# Editing a nanobody against eukaryotic translation initiation factor 5A

The target is eukaryotic translation initiation factor 5A: MTDSEEHHFESKADAGASKTYPQQAGTVRKNGYIVIKGRPCKVVEVSTSKTGKHGHAKCHFVGIDIFTGKKYDDIVPSSHNCDVPHVNRTDYQLIDISEDGFVSLLTENGNTKDDLRLPTDDSLLTQIKDGFAEGKDLVVSVMSAMGEEQICALKDIGPK

The starting nanobody, numbered sequentially along its chain, is: QVQLVESGGGLVQAGDSLRVSCAGSGFGFKYLNMGWFRQAPGKEREFVASIDDDGSTKYADSVRGRFTISRDNAESMMYLQMNSLKPEDTAVYYCAASFDDEMFKSGGFWLVYWGQGTQVTVSS

The predicted pose of the binder on its target:
């Protein structure tokens, strides 16, 4: 069924957690989050301008993609909704590193999460690899938004 | 994307002053939250000082009153002025930056960029 909007078919978004929520553009502040061009961005600048003598205010957002670091811009009327991503950070215990650079993480429920690669940042990569090789109990932080995930930090627990 | 290069390290005597610099390249330097970390031989890397994108500063207790962090967004530079240096200040000094405004809070940072470090040696 490909025409779900026209056949009283419940939106499939209602069957699971929404990736974003609407927020009026005029209420989005610096250091908040906004979706720009389909990307989850951290807002680093907000400016407001009017179009014409009696025009409505518009917000100009400068955002940084939280996964890639790329800069994006958008202009949205202040009274319109924009999409705000749900941004989550989850800590996991590191239990294994595979030869191809994937990690095995222990979830709070006791399950294994093994679909993430080591981070590409050389400093973080080296700290994780060295700590694991030394037998340290490592906890990593994973940033997630809009179906995308990345190891973003190492919590130093130290040797036991 | 963002690249950081430290400079200005060297060998000095106890009581001397030294300024280390961090040059940023790429875009968005003015949006970065930045700081200095140091690592002495055989020790873990430790926080020294930070300056966020609005200029607010923080210092480790061991350096408060002796070190001053500053930034020049027009030149894409961050500085650490180190006065009254002690042998205990001997370390490799690293600059670090992130667009994350919680960079210096426990467990709350992402996309941290690191420099390669500059050696500071303080002889007694």
């Amino acid at each position: 069924m490909t025409d779900s909007e026209e056949h009283h078919f419940e939106s499939k978004a209602d069957a699971g957690a929404s990736k974003t929520y609407p927020q009026q553009a005029g209420t989005v502040r610096k250091n908040g989050y906004i979706v720009i061009k389909g990307r989850p961005c951290k807002v680093v600048e907000v400016s407001t301008s009017k179009t014409g003598k009696h025009g409505h205010a518009k917000c100009h957002f400068v955002g940084i993609d939280i996964f890639t670091g790329k800069k994006y811009d958008d202009i949205v009327p202040s009274s319109h909704n924009c999409d705000v991503p749900h941004v989550n950070r989850t800590d996991y215990q590191l239990i294994d590193i595979s030869e191809d650079g994937f990690v095995s993480l222990l979830t709070e429920n006791g399950n294994t999460k093994d679909d993430l690669r080591l981070p590409t940042d050389d400093s973080l990569l080296t700290q994780i690899k060295d700590g694991f090789a030394e037998g340290k109990d490592l906890v990593v932080s994973v940033m997630s938004a809009m179906g995308e995930e990345q190891i973003c930090a190492l919590k130093d627990i130290g040797p036991k | 994307q963002v690249q950081l290069v430290e400079s200005g390290g060297g060998l000095v005597q106890a009581g001397d002053s030294l300024r280390v610099s961090c040059a940023g390249s790429g875009f968005g330097f003015k949006y970065l939250n930045m700081g200095w970390f140091r690592q002495a031989p055989g020790k873990e890397r430790e926080f020294v000082a930070s300056i966020d994108d609005d200029g607010s500063t923080k210092y480790a207790d061991s350096v408060r009153g002796r070190f001053t962090i500053s930034r020049d967004n027009a030149e894409s530079m961050m500085y650490l002025q180190m006065n009254s240096l002690k042998p205990e200040d001997t370390a490799v000094y690293y600059c670090a930056a992130s667009f994350d405004d919680e960079m210096f809070k426990s467990g709350g940072f992402w996309l941290v960029y690191w420099g390669q470090g500059t050696q500071v040696t303080v002889s007694s």

Every structure and every verdict on binding here comes from computation, and none from experiment.

Variant 1. D100P/S106D/Y113F scores far below the starting design, which remains the current lead. In the lead, binder D100 in CDR3 forms a salt bridge with target K42, while S106 and Y113 do little. The variant cannot be placed reliably on the target. Proline removes a charge and restricts the backbone, so it is the natural suspect, though it is not tested alone.

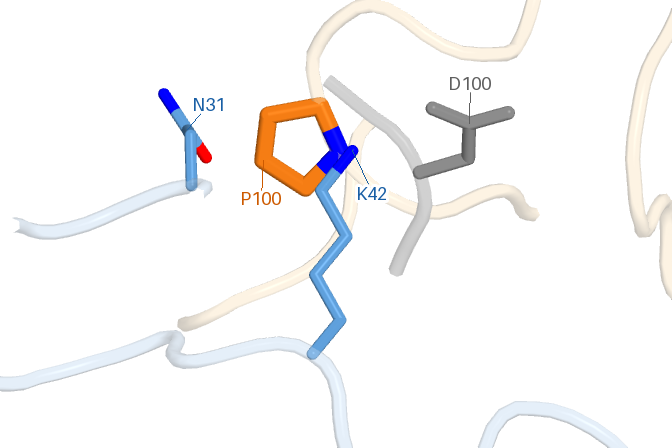
D100P is shown near target N31 and K42, with the old side chain gray, the new one orange and target residues blue. The close-ups each come from a single predicted structure, whose polar contacts are dashed; only those that persist from model to model count as bonds in the text.

Variant 2. D101N/G108F/L111I, all in CDR3, is predicted to be neutral and is not kept. Binder N101 still lies against target N31 and replaces a salt bridge to target K42 with a hydrogen bond. The binder shifts, bringing its F108 against target K155 and taking its W110 off target K42 and I66, while I111 only grazes the surface. Gains and losses may cancel.

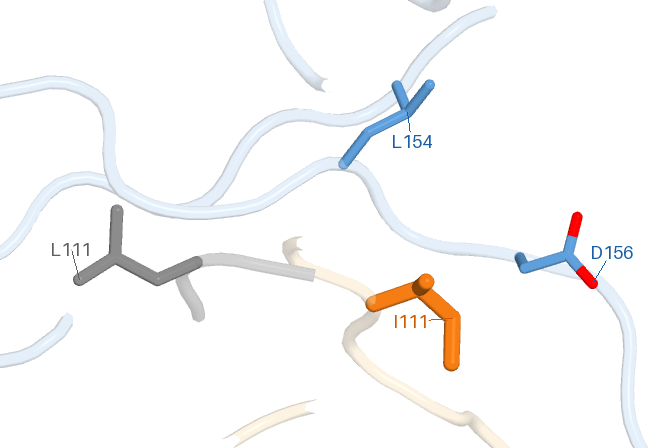
L111I is shown near target L154 and D156, with the old binder laid onto the new pose.

Variant 3. G28D/F99Y/L111R outperforms the starting design in silico and becomes the current lead. In CDR1, the new D28 pairs with target K71, which binder F27 no longer touches. Binder Y99 rests against target I64, as phenylalanine did. Where leucine made only glancing contacts, R111 hydrogen-bonds to target Q150. The two new polar links plausibly help, but we cannot divide the credit.

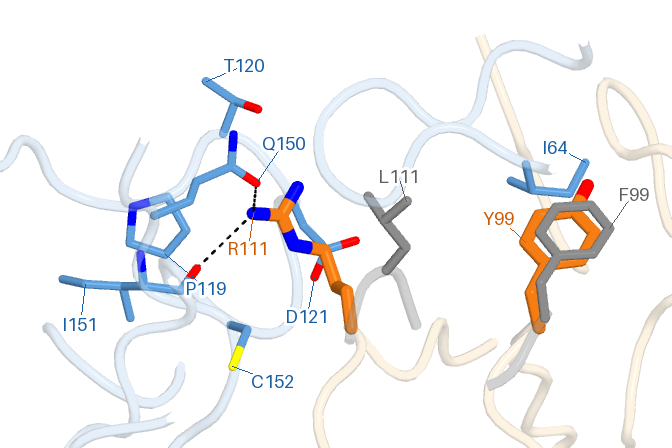
L111R and F99Y are shown with target I64, P119, T120, D121, Q150, I151 and C152.

Variant 4. Y31M/D101Y/R111N is predicted to be severely damaging, and we discard it. No dependable pose emerges. In the lead, binder Y31 in CDR1 covers target V44, E45 and V62 and hydrogen-bonds to E45, a bond methionine cannot reproduce. The other edits alter the binder's partners for target N31, K42 and Q150, so any of the three could be responsible.

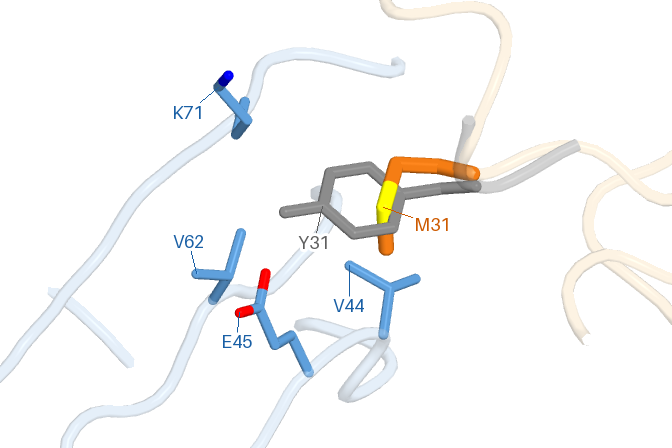
Y31M is shown near target V44, E45, V62 and K71, with the variant laid onto the earlier design's pose.

Variant 5. D53G/Y113F is inferior by the score, so the current lead stands. Glycine in CDR2 gives up the salt bridge from binder D53 to target K30, although neighbouring D54 takes it over. Binder F113 settles against target D121, while D28 loses its packing with target K71. The substitute bridge may not make up for these losses.

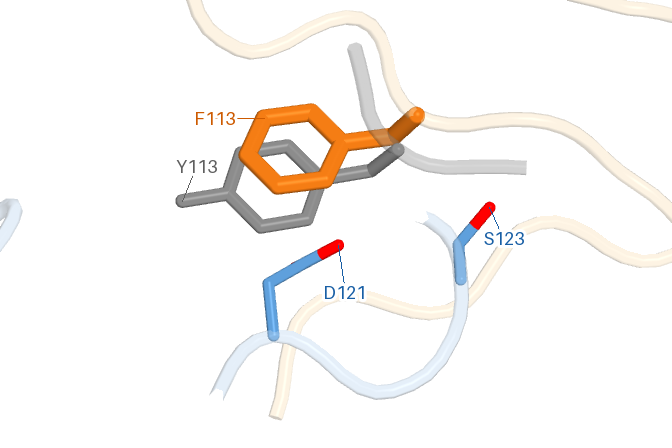
Y113F is shown with target D121 and S123.

Variant 6. Y99R/F109V/R111S scores below the current lead and is dropped. These CDR3 positions had engaged target I64, R89 and Q150 respectively, and all three replacements merely brush the surface. The pose moves, and binder W110 leaves target K42 and I66. New contacts, including a salt bridge from binder K30 to target E45, apparently do not compensate.

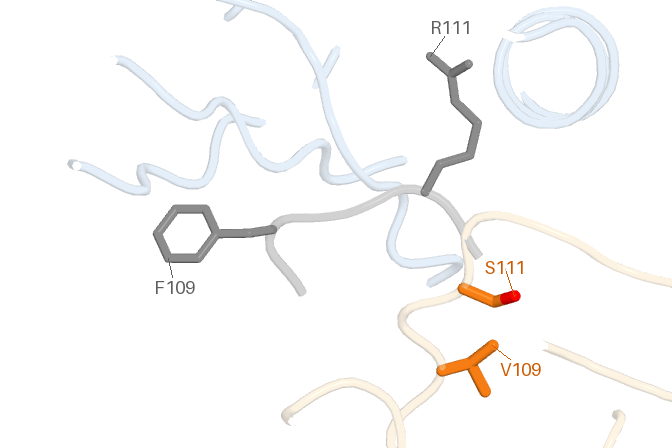
R111S and F109V are shown with the old binder laid onto the new pose, and no target residue is close enough to draw.

Variant 7. S106D/F109L is predicted to be tolerated, with no gain, and the lead is unchanged. Binder position 106 trades contact with target K160 for a backbone hydrogen bond to target K155. Leucine at 109 loses the phenylalanine's contact with target R89, which suggests that this ring is dispensable.

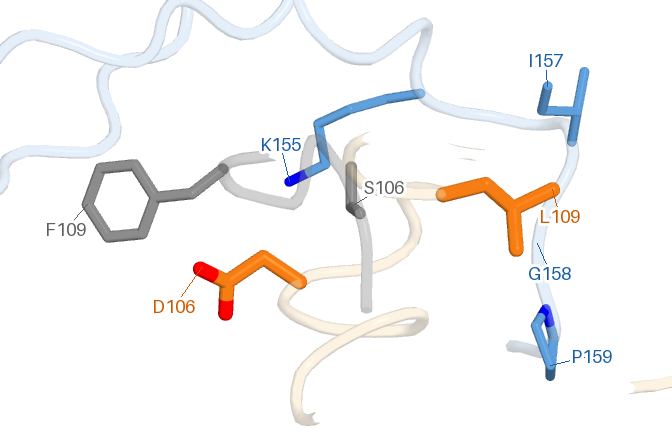
F109L and S106D are shown near target K155, I157, G158 and P159, with the old binder laid onto the new pose.

Variant 8. L32Y/S56R is predicted to be advantageous, and it becomes the current lead. Yet Y32 in CDR1 only skims target I64 and G69, and R56 in CDR2 makes no lasting contact. Instead the pose shifts: binder Y31 reaches target K71, D54 pairs with target K30, and Y99 meets target K42. Binder W110 leaves K42, and D101 loses its hydrogen bond to target N31. The benefit seems indirect, perhaps through how the loops sit.

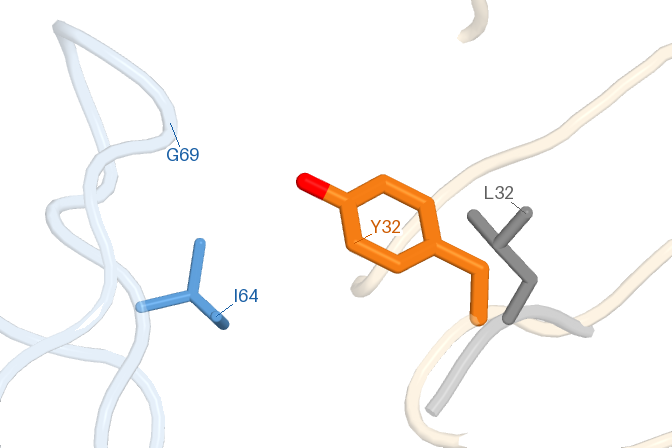
L32Y is shown with target I64 and G69.

Variant 9. Y32L/Y99F/R111L, which restores three starting residues, underperforms badly in silico and is set aside. In the lead, binder Y99 touches target K42, I64 and I66 and hydrogen-bonds to the I66 backbone. Phenylalanine, lacking the hydroxyl, keeps only I64. Leucine at 111 makes a backbone bond to target C152 but loses arginine's bonds to target Q150 and the F67 backbone. The pose moves, and L32 has no steady contact. These results suggest that greasy side chains alone do not satisfy this surface.

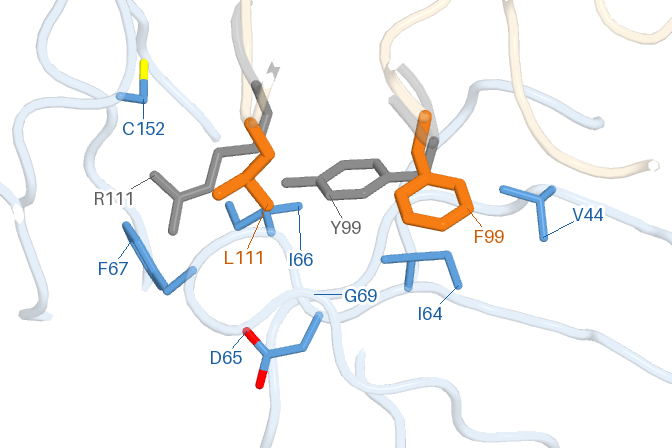
R111L and Y99F are shown with target V44, I64, D65, I66, F67, G69 and C152.

Variant 10. With Y31R/Y99R, the score falls far below the current lead, which we keep. Binder R31 forms a salt bridge with target E45 but gives up V44, V62 and K71, and R99 touches target V44 in place of the tyrosine's partners. As the binder shifts, its links from D28 to target K71 and from R111 to target Q150 break. Arginine probably covers this valine and isoleucine patch less well than a flat ring does.

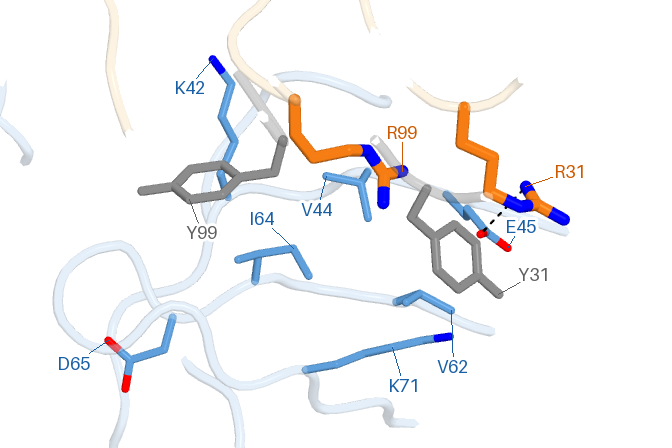
Y99R and Y31R are shown with target K42, V44, E45, V62, I64, D65 and K71.

Variant 11. D54N/S106G/G108Y is predicted to be deleterious and is not carried forward. Binder Y108 adds contacts with target D91, V139 and K155, including a hydrogen bond to D91, while position 106 stays marginal. Meanwhile N54 reduces the salt bridge with target K30 to a hydrogen bond, and binder Y99 loses its packing with target I66. New contacts at the edge may be worth less than that central one.

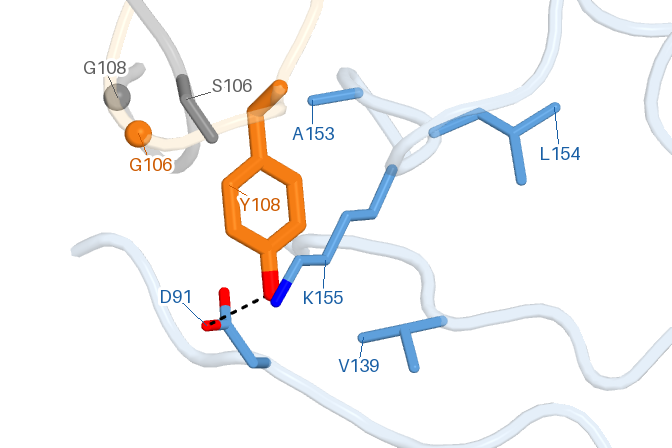
G108Y and S106G are shown near target D91, V139, A153, L154 and K155, with the old binder laid onto the new pose.

Variant 12. Y31R/Y32V/F104D is far inferior by the score and is dropped. Binder R31 again pairs with target E45 and loses the valines, and here it also sits near the like charge of target K71. Neither V32 nor D104 holds a contact. The pose shifts, and binder Y99 loses target K42 and its bond to the I66 backbone. Again, a salt bridge seems a poor exchange for tyrosine at 31.

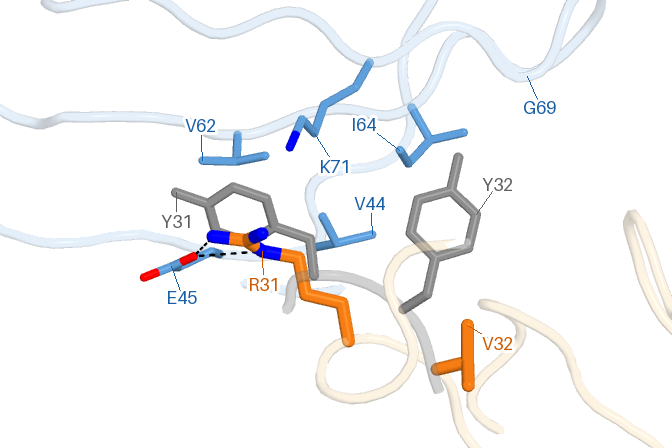
Y31R and Y32V are shown with target V44, E45, V62, I64, G69 and K71.

Variant 13. E102D/M103G/S106D scores level with the current lead, which stays. In CDR3, D102 gains a salt bridge with target R89, while G103 and D106 have no stable partner. An extra charge pair need not raise the score, perhaps because exposed charges are already well satisfied by water.

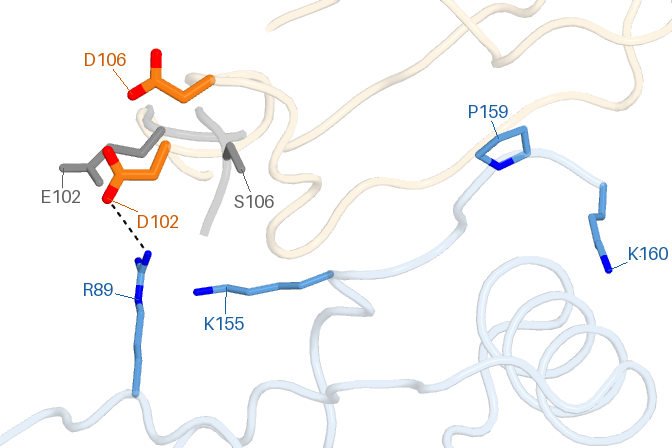
S106D and E102D are shown with target R89, K155, P159 and K160.

Variant 14. F104E/S106I/R111I is predicted to be strongly deleterious, so the lead holds. The variant has no trustworthy pose. Binder F104 and S106 had little or no contact to lose, whereas R111 bonded to target F67 and Q150. Isoleucine at 111 was tolerated in variant 2, but there it replaced leucine. Losing arginine is the likeliest cause, though the other edits could disturb the loop.

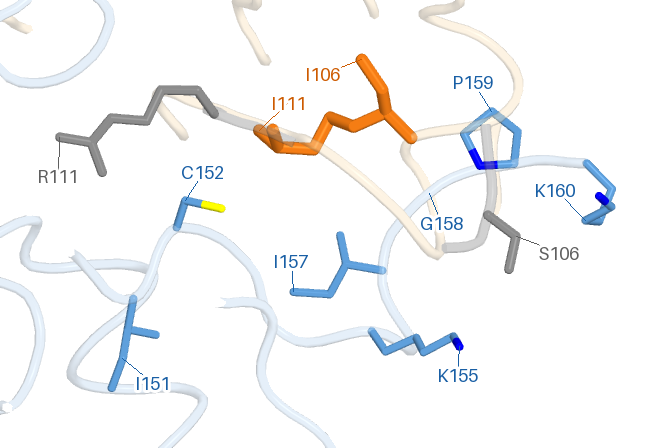
R111I and S106I are shown near target I151, C152, K155 and I157 to K160, with the variant laid onto the earlier design's pose.

Variant 15. D54Q/E102D/M103A is superior by the score and takes over as the current lead. Binder Q54 gives up the salt bridge to target K30, and neither D102 nor A103 holds a contact. The one gain is that binder R111 now lies against target M143. The contacts do not really explain this result, but they suggest that the charge at 54 is dispensable.

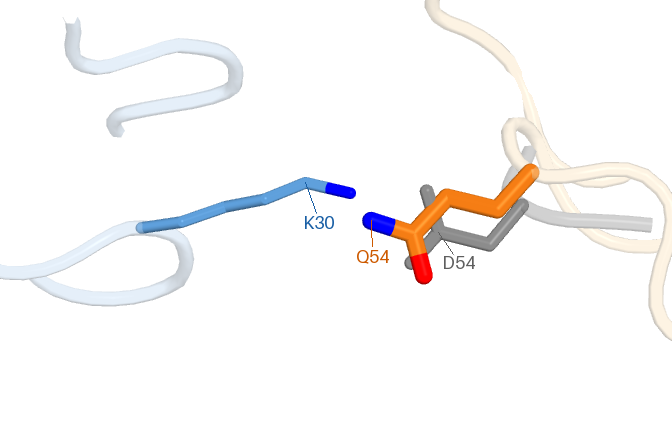
D54Q is shown with target K30.

Variant 16. Y31P/Y99W/D100N scores far below the current lead and is not kept. The model cannot settle on a binding pose. Both binder tyrosines that cover the hydrophobic patch are gone, along with the salt bridges from binder D100 to target K42 and R89. We therefore cannot tell whether tryptophan alone would fit at 99.

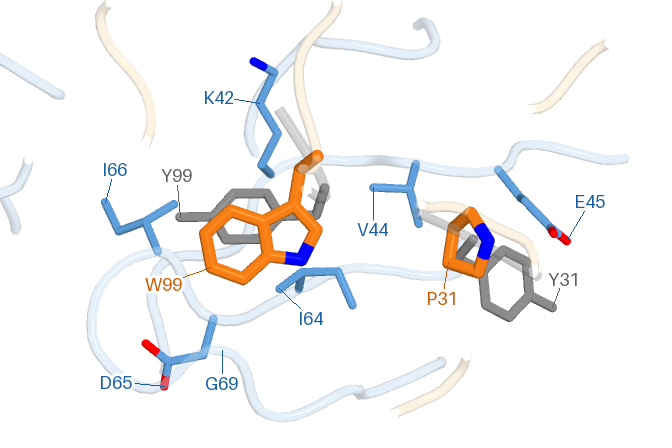
Y99W and Y31P are shown with target K42, V44, E45, I64, D65, I66 and G69.

Variant 17. For Y99R/D101H/W110Q, the prediction is heavily damaging, and the lead stays. Once more, the placement is too uncertain to read. In the lead, binder W110 spreads across target R89, S141, M143 and C152, an area glutamine is unlikely to cover. Binder Y99 and D101, the partner of target N31, change too, so the blame cannot be assigned.

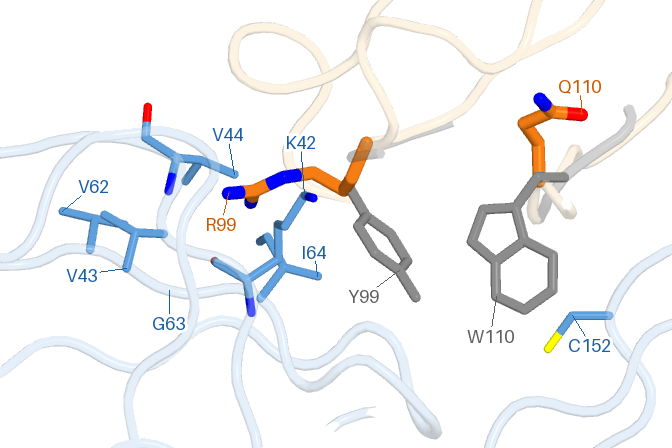
Y99R and W110Q are shown near target K42, V43, V44, V62, G63, I64 and C152, with the variant laid onto the earlier design's pose.

Variant 18. D28Y/Y32H underperforms by a wide margin in silico and is discarded. Binder Y28 touches target I64 and K71 but cannot form aspartate's salt bridge, and H32 loses even the tyrosine's light contacts. The pose shifts, pulling binder Y99 off target I66 and R111 off target M143 and the C152 backbone. These CDR1 residues may help hold CDR3 in register.

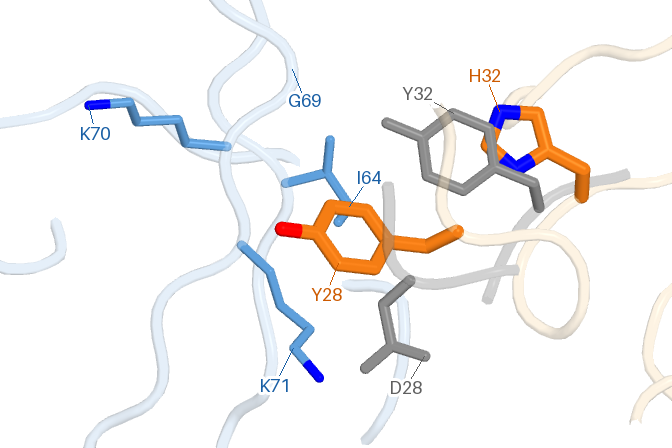
D28Y and Y32H are shown with target I64, G69, K70 and K71.

The best design is variant 15, which carries G28D/L32Y/D54Q/S56R/F99Y/E102D/M103A/L111R. It scores far above the start, and its interface is predicted with confidence.

Its sequence is: QVQLVESGGGLVQAGDSLRVSCAGSGFDFKYYNMGWFRQAPGKEREFVASIDDQGRTKYADSVRGRFTISRDNAESMMYLQMNSLKPEDTAVYYCAASYDDDAFKSGGFWRVYWGQGTQVTVSS

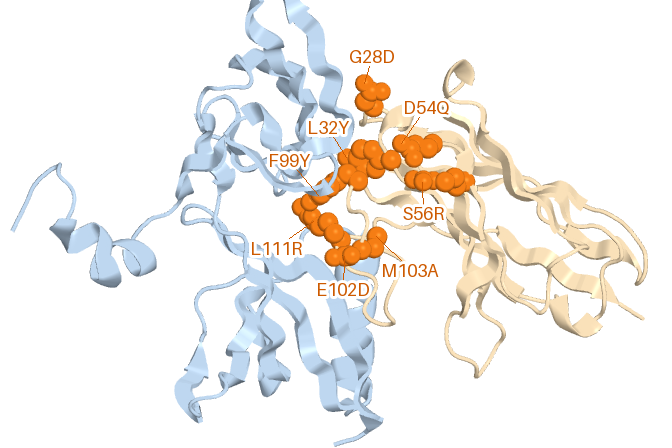
The final complex is shown with the target pale blue, the binder pale orange and the side chains that differ from the start as orange spheres.

So what does this target want? Most edits came in groups, so these preferences are inferences. The predictions favor tyrosines at binder 31 and 99, whose rings cover target V44, V62, I64 and I66 while they hydrogen-bond to target E45 and the I66 backbone. They favor tryptophan at 110 against target M143 and C152, and arginine at 111, which bonds to target Q150 and the backbone of I66 and F67. Around these, they favor aspartates facing the target's positive charges: binder D28 for K71, D53 for K30, and D100 for K42 and R89. Binder Y32 is worth keeping despite its light contact, and a small polar residue appears to suit 101, beside target N31.

Binder positions 54, 102, 103, 106 and 109 look more forgiving. The predictions argue against arginine in place of either central tyrosine, a shorter uncharged side chain at 111, and adding edge contacts at the expense of central ones.